# An antibody Fv against a PepSY-type domain protein from Roseibium suaedae

The target is the peptidase propeptide and YPEB domain-containing protein of Roseibium suaedae, possibly a single domain of it.

Target (residues written without a prefix): MQMAKADDDDHERARRAVETEQVRPLAEILAKVRPSLPGRIIGTEFEEDDGRYIYEFKVISPNGRLRELHVDATSGEILSEEDD

Starting Fv (heavy chain H: and light chain L:, each numbered sequentially): VH: EVQLVESGAEVKKPGASVKVSCKASGYTFTYYFMHWVRQAPGQRLEWMGWISPYSGVAKYSQKFQDRVTITRDTSASTAYMELSSLRSEDTAIYYCAREFFDFRPDSGSINSEAFDYWGQGTLVTVSS VL: QSALTQPASVSGSPGQSITISCTGTSSSVGNLGFVSWFQQHPGKAPKLMLYDVNKRPSGVSSRFSGSKSGNTASLTISGLQAEDEADYYCSSIEIDQAGVFGGGTKLTVL

In silico complex, binder last:
């Protein structure tokens, strides 16, 4: 499965949000969530919805299933985990 | 500048334990996994385990899981690897290595499989 | 549990190109794998030469290039120089987040 590439607007918004301290840096979020993941992250997207910032991670598990993990970019809390 | 500085060489007897330290500087210690890798003389690199300095959670190679403990002290930006019940075949250079993520602002892709910085290595000699 | 297979040795003359292979599984090297390559001179720590198959860290010569086909990754060194004589290791992080290294390849420059 090939990951869709995030567009330049998403990356620019992520950079600005970190610069203005609205979100935690991606590295901190990953440090928090990676030990408990059921697989390996193969993609990441950054979303803004009504002032709320979300990291979306695509995770491939050992059984080959692709999962999608939504993490609150401000708190680092896992909001949802779904099959993709 | 990122640096990983390990503790000095050790000489141990069979049955003892050794604890090697790896002090990190030049980056946010809690953001990146720290790995331990060893290399016996003339032998291949051998992965031992990692720790998340953020949470303290560690994962170990099946080969070493009964004898290795990996810990950290976030206030000292230092990771530790302790290997117990030492044998002569544990004579090796022990490295710490940082795992980084390649987050590119223009791509959003993540690549978490690089050990970009290594400690200088700690020789542990086990002899009677 | 998995292993990465490399040839034990390769050799080449100055100015030639050589290729070192690293064979694993779909999870370590194949569609899902991200392979790194390390150079190690005697008595020195390993140095990262390539990551994510073909990406070079800052300061690594463009003579080092990488590719992947199926479950085999390759490191190619062009314009071989005497200082390229070293041991080369491939590595990957498995899907369960365990690290793995290949057995290493000794490159001799004749």
């Amino acid at each position: 499965m090939q990951m869709a590439k995030a567009d330049d607007d998403d990356h620019e918004r992520a950079r600005r949000a970190v610069e203005t301290e609205q979100v935690r840096p991606l590295a901190e979020i990953l440090a928090k969530v990676r030990p408990s993941l059921p697989g390996r992250i193969i993609g990441t997207e950054f979303e803004e919805d009504d002032g709320r910032y979300i990291y979306e991670f695509k995770v491939i598990s050992p059984n080959g299933r692709l999962r999608e993990l939504h993490v609150d970019a401000t708190s680092g809390e896992i909001l949802s985990e779904e099959d993709d | 500048e990122v640096q990983l500085v390990e503790s000095g060489a050790e000489v141990k007897k069979p049955g003892a334990s050794v604890k090697v330290s790896c002090k990190a500087s030049g980056y946010t210690f809690t953001y990146y996994f720290m790995h331990w890798v060893r290399q016996a003389p003339g032998q291949r690199l051998e992965w031992m385990g990692w720790i998340s300095p953020y949470s303290g959670v560690a994962k170990y190679s099946q080969k070493f899981q009964d004898r290795v403990t990996i810990t950290r002290d976030t206030s000292a930006s230092t990771a530790y690897m302790e290997l117990s019940s030492l044998r002569s075949e544990d004579t090796a250079i022990y490295y710490c290595a940082r795992e980084f993520f390649d987050f590119r602002p223009d791509s959003g892709s993540i690549n978490s499989e690089a050990f970009d910085y290594w400690g200088q290595g700690t020789l542990v000699t086990v002899s009677s | 549990q998995s292993a990465l297979t490399q040839p034990a040795s390769v050799s080449g003359s100055p100015g030639q190109s050589i290729t070192i292979s690293c064979t694993g599984t779909s999870s370590s090297v194949g569609n899902l794998g991200f392979v790194s390559w390390f150079q190690q001179h005697p008595g020195k720590a390993p140095k990262l030469m390539l990551y994510d198959v073909n990406k070079r860290p800052s300061g690594v010569s463009s003579r080092f290039s990488g590719s992947k086909s199926g479950n085999t990754a390759s490191l190619t060194i062009s314009g071989l120089q005497a200082e390229d004589e070293a041991d080369y290791y491939c590595s990957s992080i498995e899907i369960d987040q365990a690290g793995v290294f290949g057995g290493g390849t000794k490159l001799t420059v004749l």

All structures and effects on binding described here are computed predictions, and none has been measured.

## Trial 1: H:S107T

Taken on its own, H:S107T is predicted to be binding-neutral. Neither serine nor threonine at this CDR-H3 position holds a lasting contact with the target, so the added methyl group has little to act on. Small contact changes elsewhere bring no net benefit, and the starting design remains the running best.

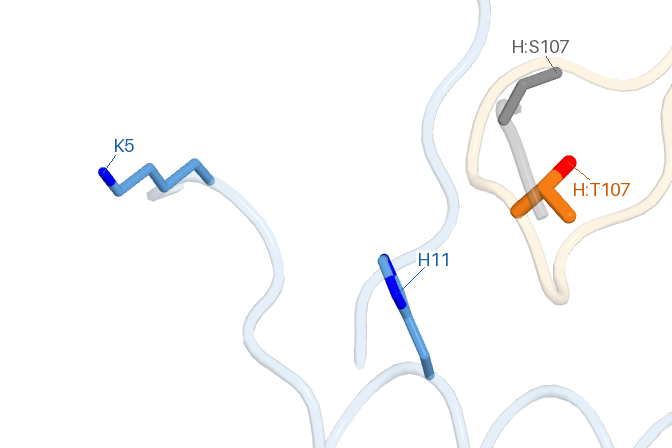
H:S107T near target K5 and H11, with the old side chain gray, the new one orange and target residues blue. Throughout, dashed lines are the polar contacts of just the one model drawn; the text goes by what most predictions agree on, which may be fewer bonds.

## Trial 2: H:F103L + H:D106E + H:S112H

In silico, these CDR-H3 replacements should not alter affinity for the target. H:L103 rests against L26 and T44 as the phenylalanine does, suggesting that this patch does not require an aromatic ring. H:E106 only grazes D8, and H:H112 gives up the serine's faint touch on R34. The salt bridge from H:E113 to R40 also disappears. The set is not kept.

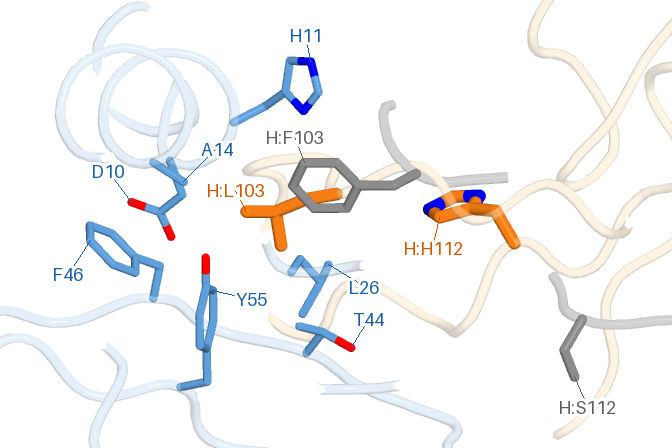
H:F103L and H:S112H, with target residues including H11, L26 and T44.

## Trial 3: H:Y31K + H:P105H + H:D106Y

This variant's predicted affinity is lower than that of the running best. In CDR-H1, H:Y31 lies against P25, A27 and E28 and hydrogen-bonds to E28. Lysine keeps only a packing contact with E28, despite its complementary charge. H:H105 loses the proline's light touch on H11, while H:Y106 newly reaches L26 and T44. The H:E113 salt bridge is again absent. Losing the H:Y31 ring may matter, but the trial cannot separate the causes.

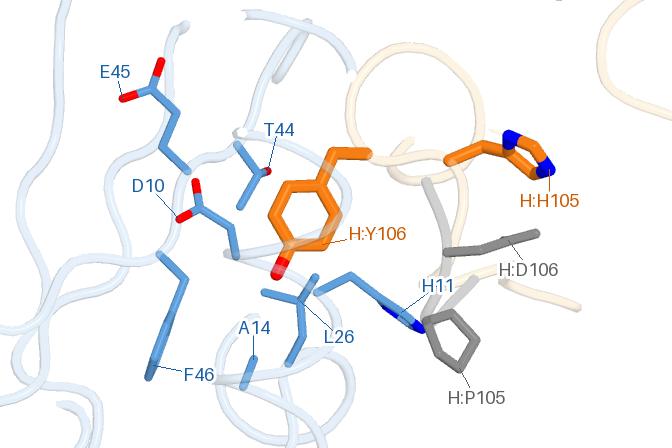
H:D106Y and H:P105H near target H11, L26 and T44, with the old binder laid onto the new pose.

## Trial 4: H:T30D + H:V57P + L:S92D

Against the target, this variant is predicted to perform worse than the running best. H:D30 loses the threonine's marginal contact with A31, and H:P57 meets P35 as the valine does. In CDR-L3, L:D92 forms a salt bridge with R40 where serine makes no steady contact. The Fv shifts, however, separating H:Y31 from E28 and H:F33 from P35. The new ion pair apparently does not make up for the disturbed grip on the target helix.

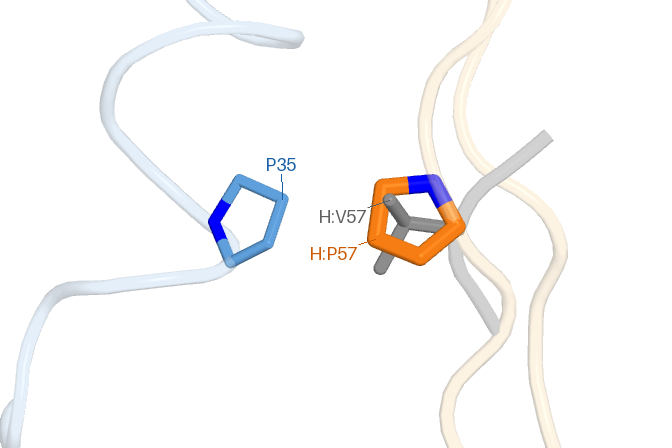
H:V57P beside target P35, with the old binder laid onto the new pose.

## Trial 5: H:S55V + H:N111S + H:S112F

With these replacements in place, predicted binding rises. Serines that merely brush the target give way to hydrophobic side chains: H:V55 in CDR-H2 lies against K32 and P35, and H:F112 in CDR-H3 settles among L30, R34 and I41. Position H:111 stays clear of the target before and after. Elsewhere, H:Y54 gains a hydrogen bond to E28, and L:Q97 gains one to the L37 backbone.

Covering more nonpolar surface plausibly explains the gain, although no replacement can be credited alone. All three are carried forward in the new running best.

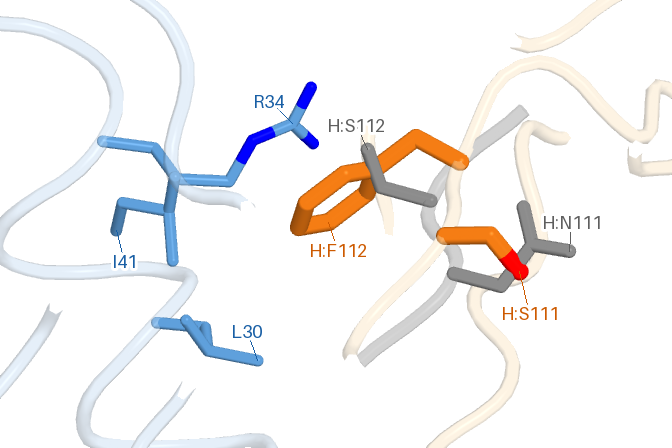
H:S112F and H:N111S, with target L30, R34 and I41.

## Trial 6: H:Y31V + H:I110V + H:F112D

The modelled interface after these replacements is plausibly as stable as before. H:V31 still meets A27 and E28 but cannot form the tyrosine's hydrogen bond. H:V110 retains I41 and T44 while losing L30, G43 and the contacts with I42, including a backbone hydrogen bond. H:D112 leaves the phenylalanine's site and only skims R40.

New contacts from L:I95 to R40 and I60, and from L:Q97 to G39, may compensate. The set is not kept, but it cautions against crediting the previous gain to H:F112 alone.

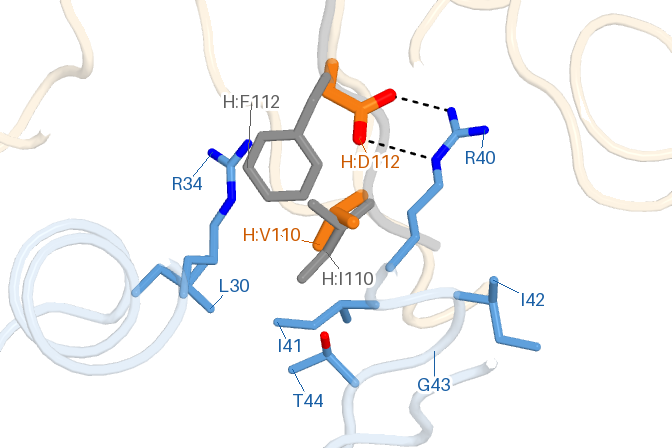
H:I110V and H:F112D, with target L30, R34 and R40 through T44.

## Trial 7: L:S92T

Taken on its own, L:S92T appears binding-neutral in the prediction. Serine has no stable contact, and threonine just reaches R40. So slight a touch presumably adds little, and the serine stays.

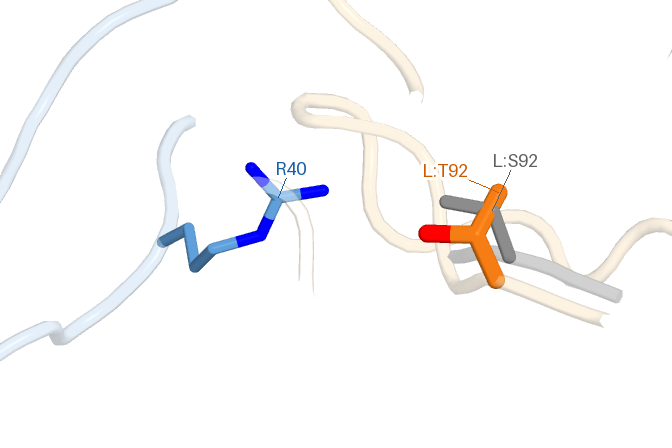
L:S92T beside target R40.

## Trial 8: H:I110V

In silico, H:I110V should leave affinity unchanged. Isoleucine covers L30 and the strand from I41 to T44, with a backbone hydrogen bond to I42. The shorter valine keeps only T44, while L:I95 gains a backbone hydrogen bond with R40. As in trial 6, one hold on this strand may be traded for another. H:I110 is retained.

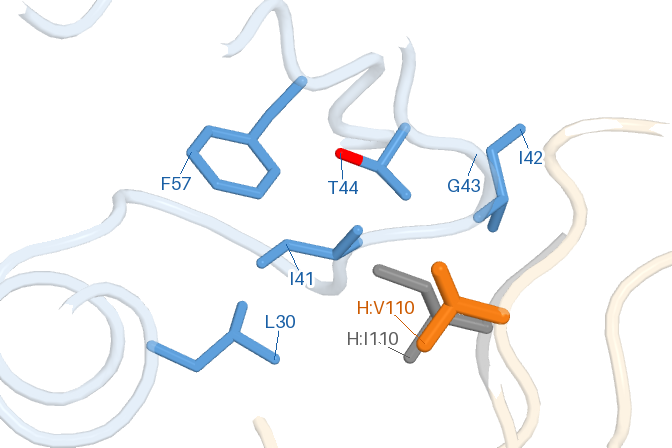
H:I110V, with target L30 and I41 through T44.

## Trial 9: H:Y31N + L:L32Y + L:I95N

This variant's computed affinity falls below that of the running best. H:N31 keeps A27 but loses E28. In CDR-L1, L:Y32 retains I60 and adds I42, but lacks the leucine's backbone hydrogen bond to R40. L:N95 exchanges the isoleucine's close fit against S61 and P62 for glancing contacts in the same area. Polar amides may be poor substitutes for the larger, more hydrophobic side chains, though any of the three replacements could be responsible.

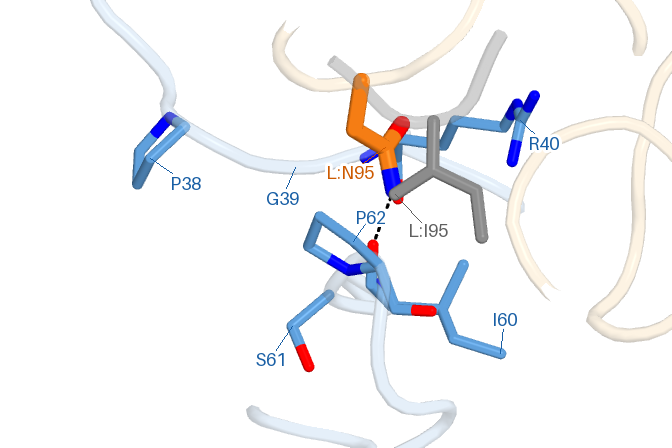
L:I95N, with target P38 through R40 and I60 through P62.

## Trial 10: H:F33N

Against the target, H:F33N is predicted to perform on par with the running best. The CDR-H1 phenylalanine lies against R34 and P35, whereas asparagine only brushes R34. Other contacts loosen, including the hydrogen bond from H:S52 to A31, while L:E94 and L:I95 gain contacts with R40 and I60, respectively. The ring seems dispensable here, but removing it offers no advantage, and it stays.

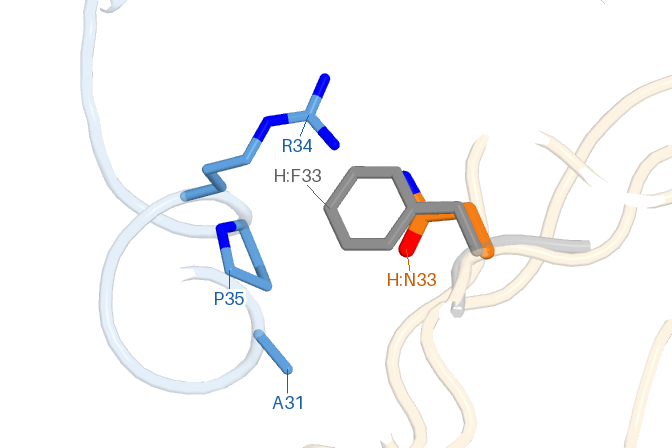
H:F33N, with target A31, R34 and P35.

## Trial 11: H:E113D

With H:E113D in place, binding is expected to rise. The CDR-H3 glutamate forms a salt bridge with R40, while aspartate, one methylene shorter, makes no lasting target contact. Meanwhile L:I95 gains a backbone hydrogen bond with R40 and a contact with I60, and L:Q97 closes on G39.

The shorter side chain may let CDR-L3 seat more closely. That is an incomplete explanation, since the same light-chain contacts appear in trial 6 without a net gain. H:E113D is carried forward in the new running best.

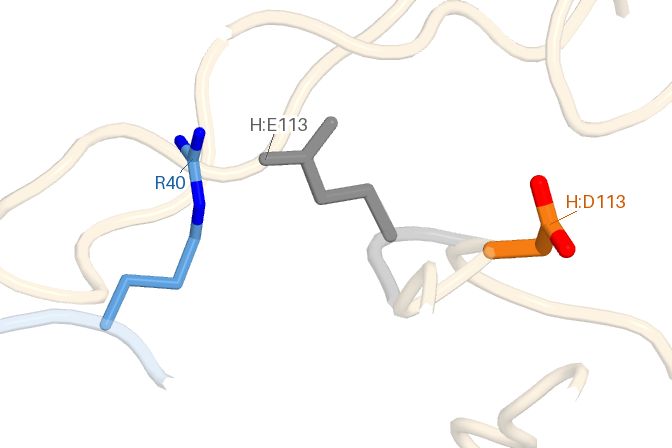
H:E113D beside target R40.

## Trial 12: H:F103H

After H:F103H, the predicted interface is plausibly as stable as before. Phenylalanine touches H11, L26 and T44. Histidine loses H11, keeps the other two and hydrogen-bonds to T44. A patch that combines a leucine with a threonine hydroxyl seems to accept either ring, and H:F103 is retained.

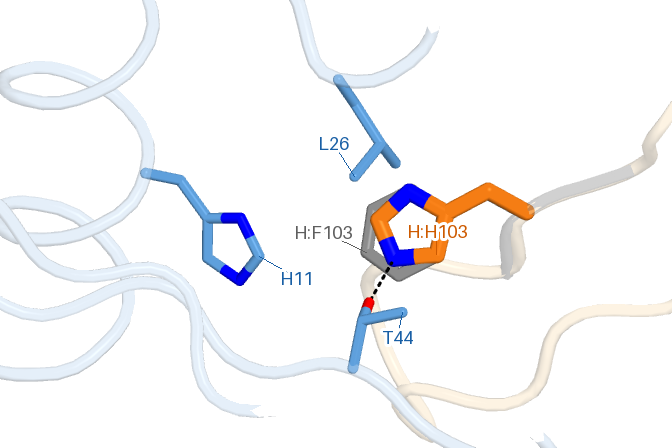
H:F103H, with target H11, L26 and T44.

## Trial 13: H:S52V

Taken on its own, H:S52V is predicted to disfavor binding. This CDR-H2 serine sits against P35 and hydrogen-bonds to the backbone of A31. Valine touches both residues but has no hydroxyl to offer. H:V55 also loses K32, and light-chain hydrogen bonds to G39 and R40 disappear. A branched side chain in this close approach to the helix probably disturbs the wider fit.

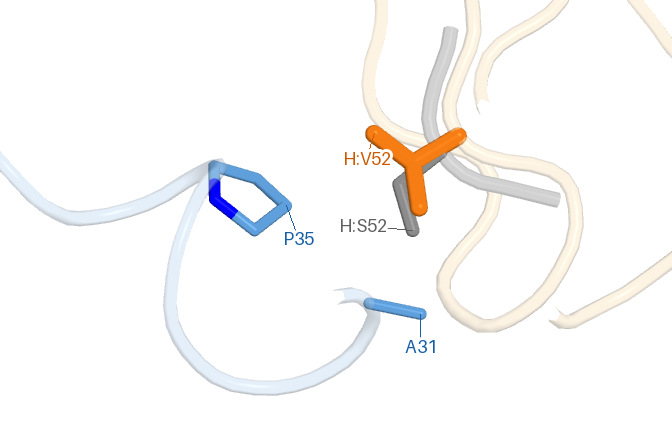
H:S52V, with target A31 and P35.

## Trial 14: L:I95L

In silico, L:I95L should have no real effect on affinity. Leucine reproduces the isoleucine's contacts with I60, S61 and P62 and keeps the backbone hydrogen bond with R40. The position of the branch seems unimportant, and the running best is unchanged.

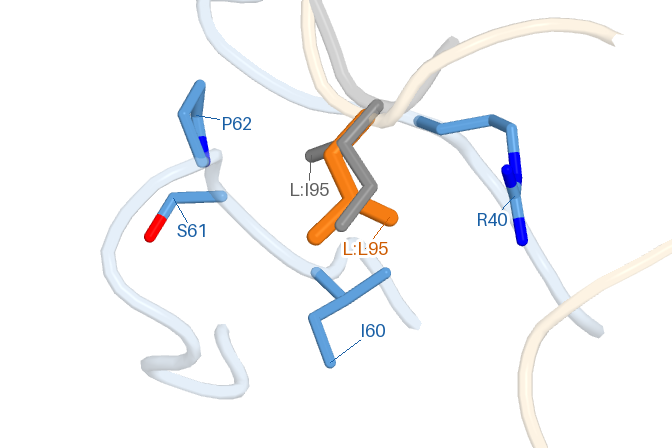
L:I95L, with target R40, I60, S61 and P62.

## Trial 15: H:S109A + H:F112L + L:I93A

Compared with the running best, this variant has lower predicted affinity. H:A109 loses the serine's faint contacts with I42 and G43. H:L112 keeps R34 but no longer reaches L30 or I41, and L:A93 preserves its backbone hydrogen bond to R40. Hydrogen bonds from H:I110 to I42 and from L:Q97 to L37 are also lost.

Both CDR-H3 and CDR-L3 loosen here, which may explain the contrast with trial 6, where new light-chain contacts accompany the loss of H:F112.

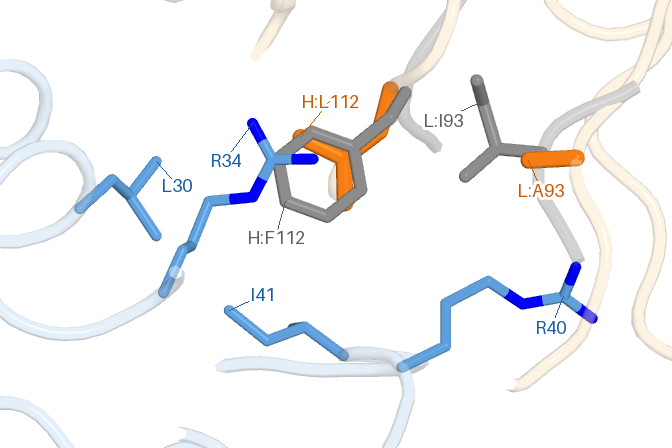
H:F112L and L:I93A, with target L30, R34, R40 and I41.

## Trial 16: L:I95V

Against the target, the L:I95V variant is expected to match the running best. Though smaller than isoleucine, valine still reaches I60, S61 and P62 and keeps the backbone hydrogen bond with R40. The site appears to accept aliphatic side chains of differing size, and L:I95 stays.

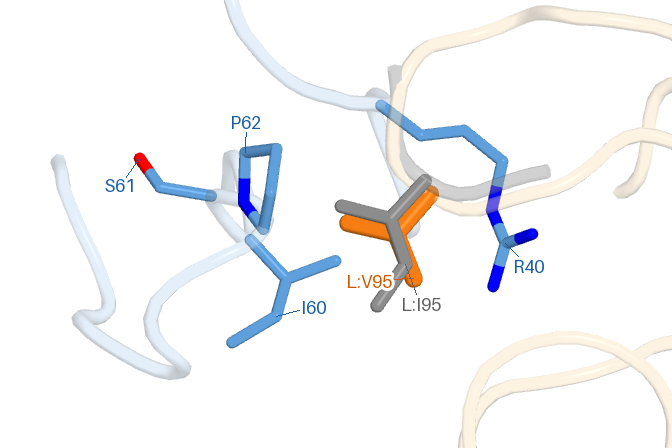
L:I95V, with target R40, I60, S61 and P62.

## Trial 17: H:S52I

With H:S52I in place, predicted binding falls sharply. Like valine, isoleucine touches A31 and P35 but forfeits the serine's hydrogen bond. Now H:F33 and H:W50 also lose P35, and H:Y31 loses A27. New contacts from H:I110 to L26 and from L:Q97 to R34 do not compensate. The penalty grows from valine to isoleucine, suggesting that excess bulk pushes neighboring residues off the helix.

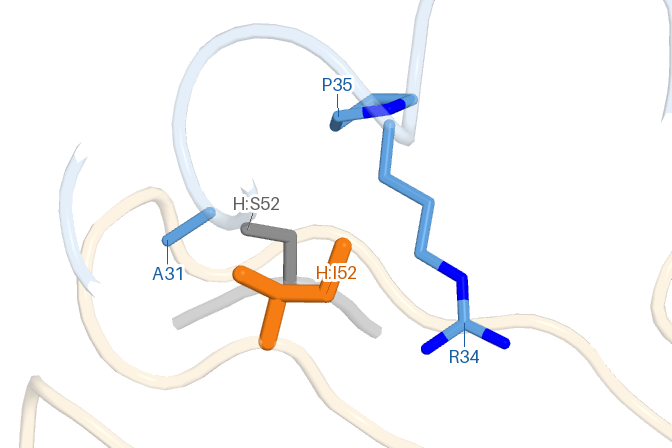
H:S52I, with target A31, R34 and P35.

## The final design

The best design overall comes from trial 11 and carries H:S55V + H:N111S + H:S112F + H:E113D. It is predicted to bind far better than the starting Fv, and its interface is modelled with confidence.

Final Fv: VH: EVQLVESGAEVKKPGASVKVSCKASGYTFTYYFMHWVRQAPGQRLEWMGWISPYVGVAKYSQKFQDRVTITRDTSASTAYMELSSLRSEDTAIYYCAREFFDFRPDSGSISFDAFDYWGQGTLVTVSS VL: QSALTQPASVSGSPGQSITISCTGTSSSVGNLGFVSWFQQHPGKAPKLMLYDVNKRPSGVSSRFSGSKSGNTASLTISGLQAEDEADYYCSSIEIDQAGVFGGGTKLTVL

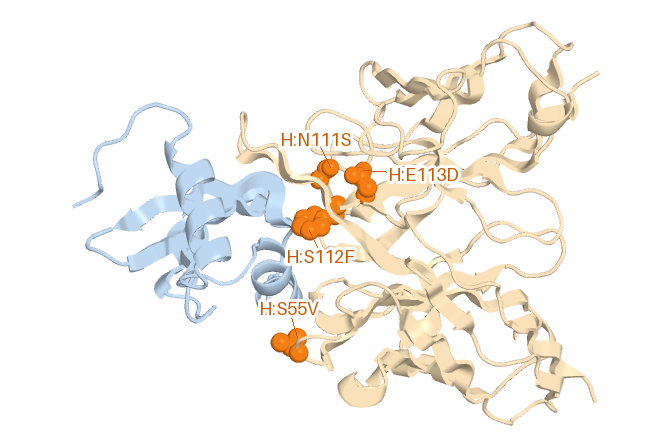
The final complex, with the target pale blue, the binder pale orange and side chains that differ from the start as orange spheres.

## What the predictions favor

On the helix from L26 to P35, the predictions favor nonpolar cover with well-placed polar groups. H:Y31 and H:Y54 hydrogen-bond to E28, H:E99 pairs with R34, and H:F33, H:W50, H:V55 and H:V57 surround P35. The clearest requirement is at H:52, where the small, hydrogen-bonding serine suits the A31 backbone. Valine and especially isoleucine should be avoided there.

Between the helix and the neighboring strand, the favored design places hydrophobic side chains at H:101, H:103, H:110 and H:112. There is latitude: H:103 accepts histidine, H:110 accepts valine, and the benefit of H:F112 is never isolated.

From L37 to T44, the predicted hold relies largely on hydrogen bonds involving backbone atoms, made by H:G108, H:I110, L:L32, L:I93, L:I95 and L:Q97. At L:95, isoleucine, leucine and valine all suit the patch from I60 to P62. Pairing an acid with R40 is no assured gain, and the shorter aspartate is preferred at H:113 even though it gives up the salt bridge. Above all, the predictions argue against buying a local contact at the expense of the fit along the helix and strand.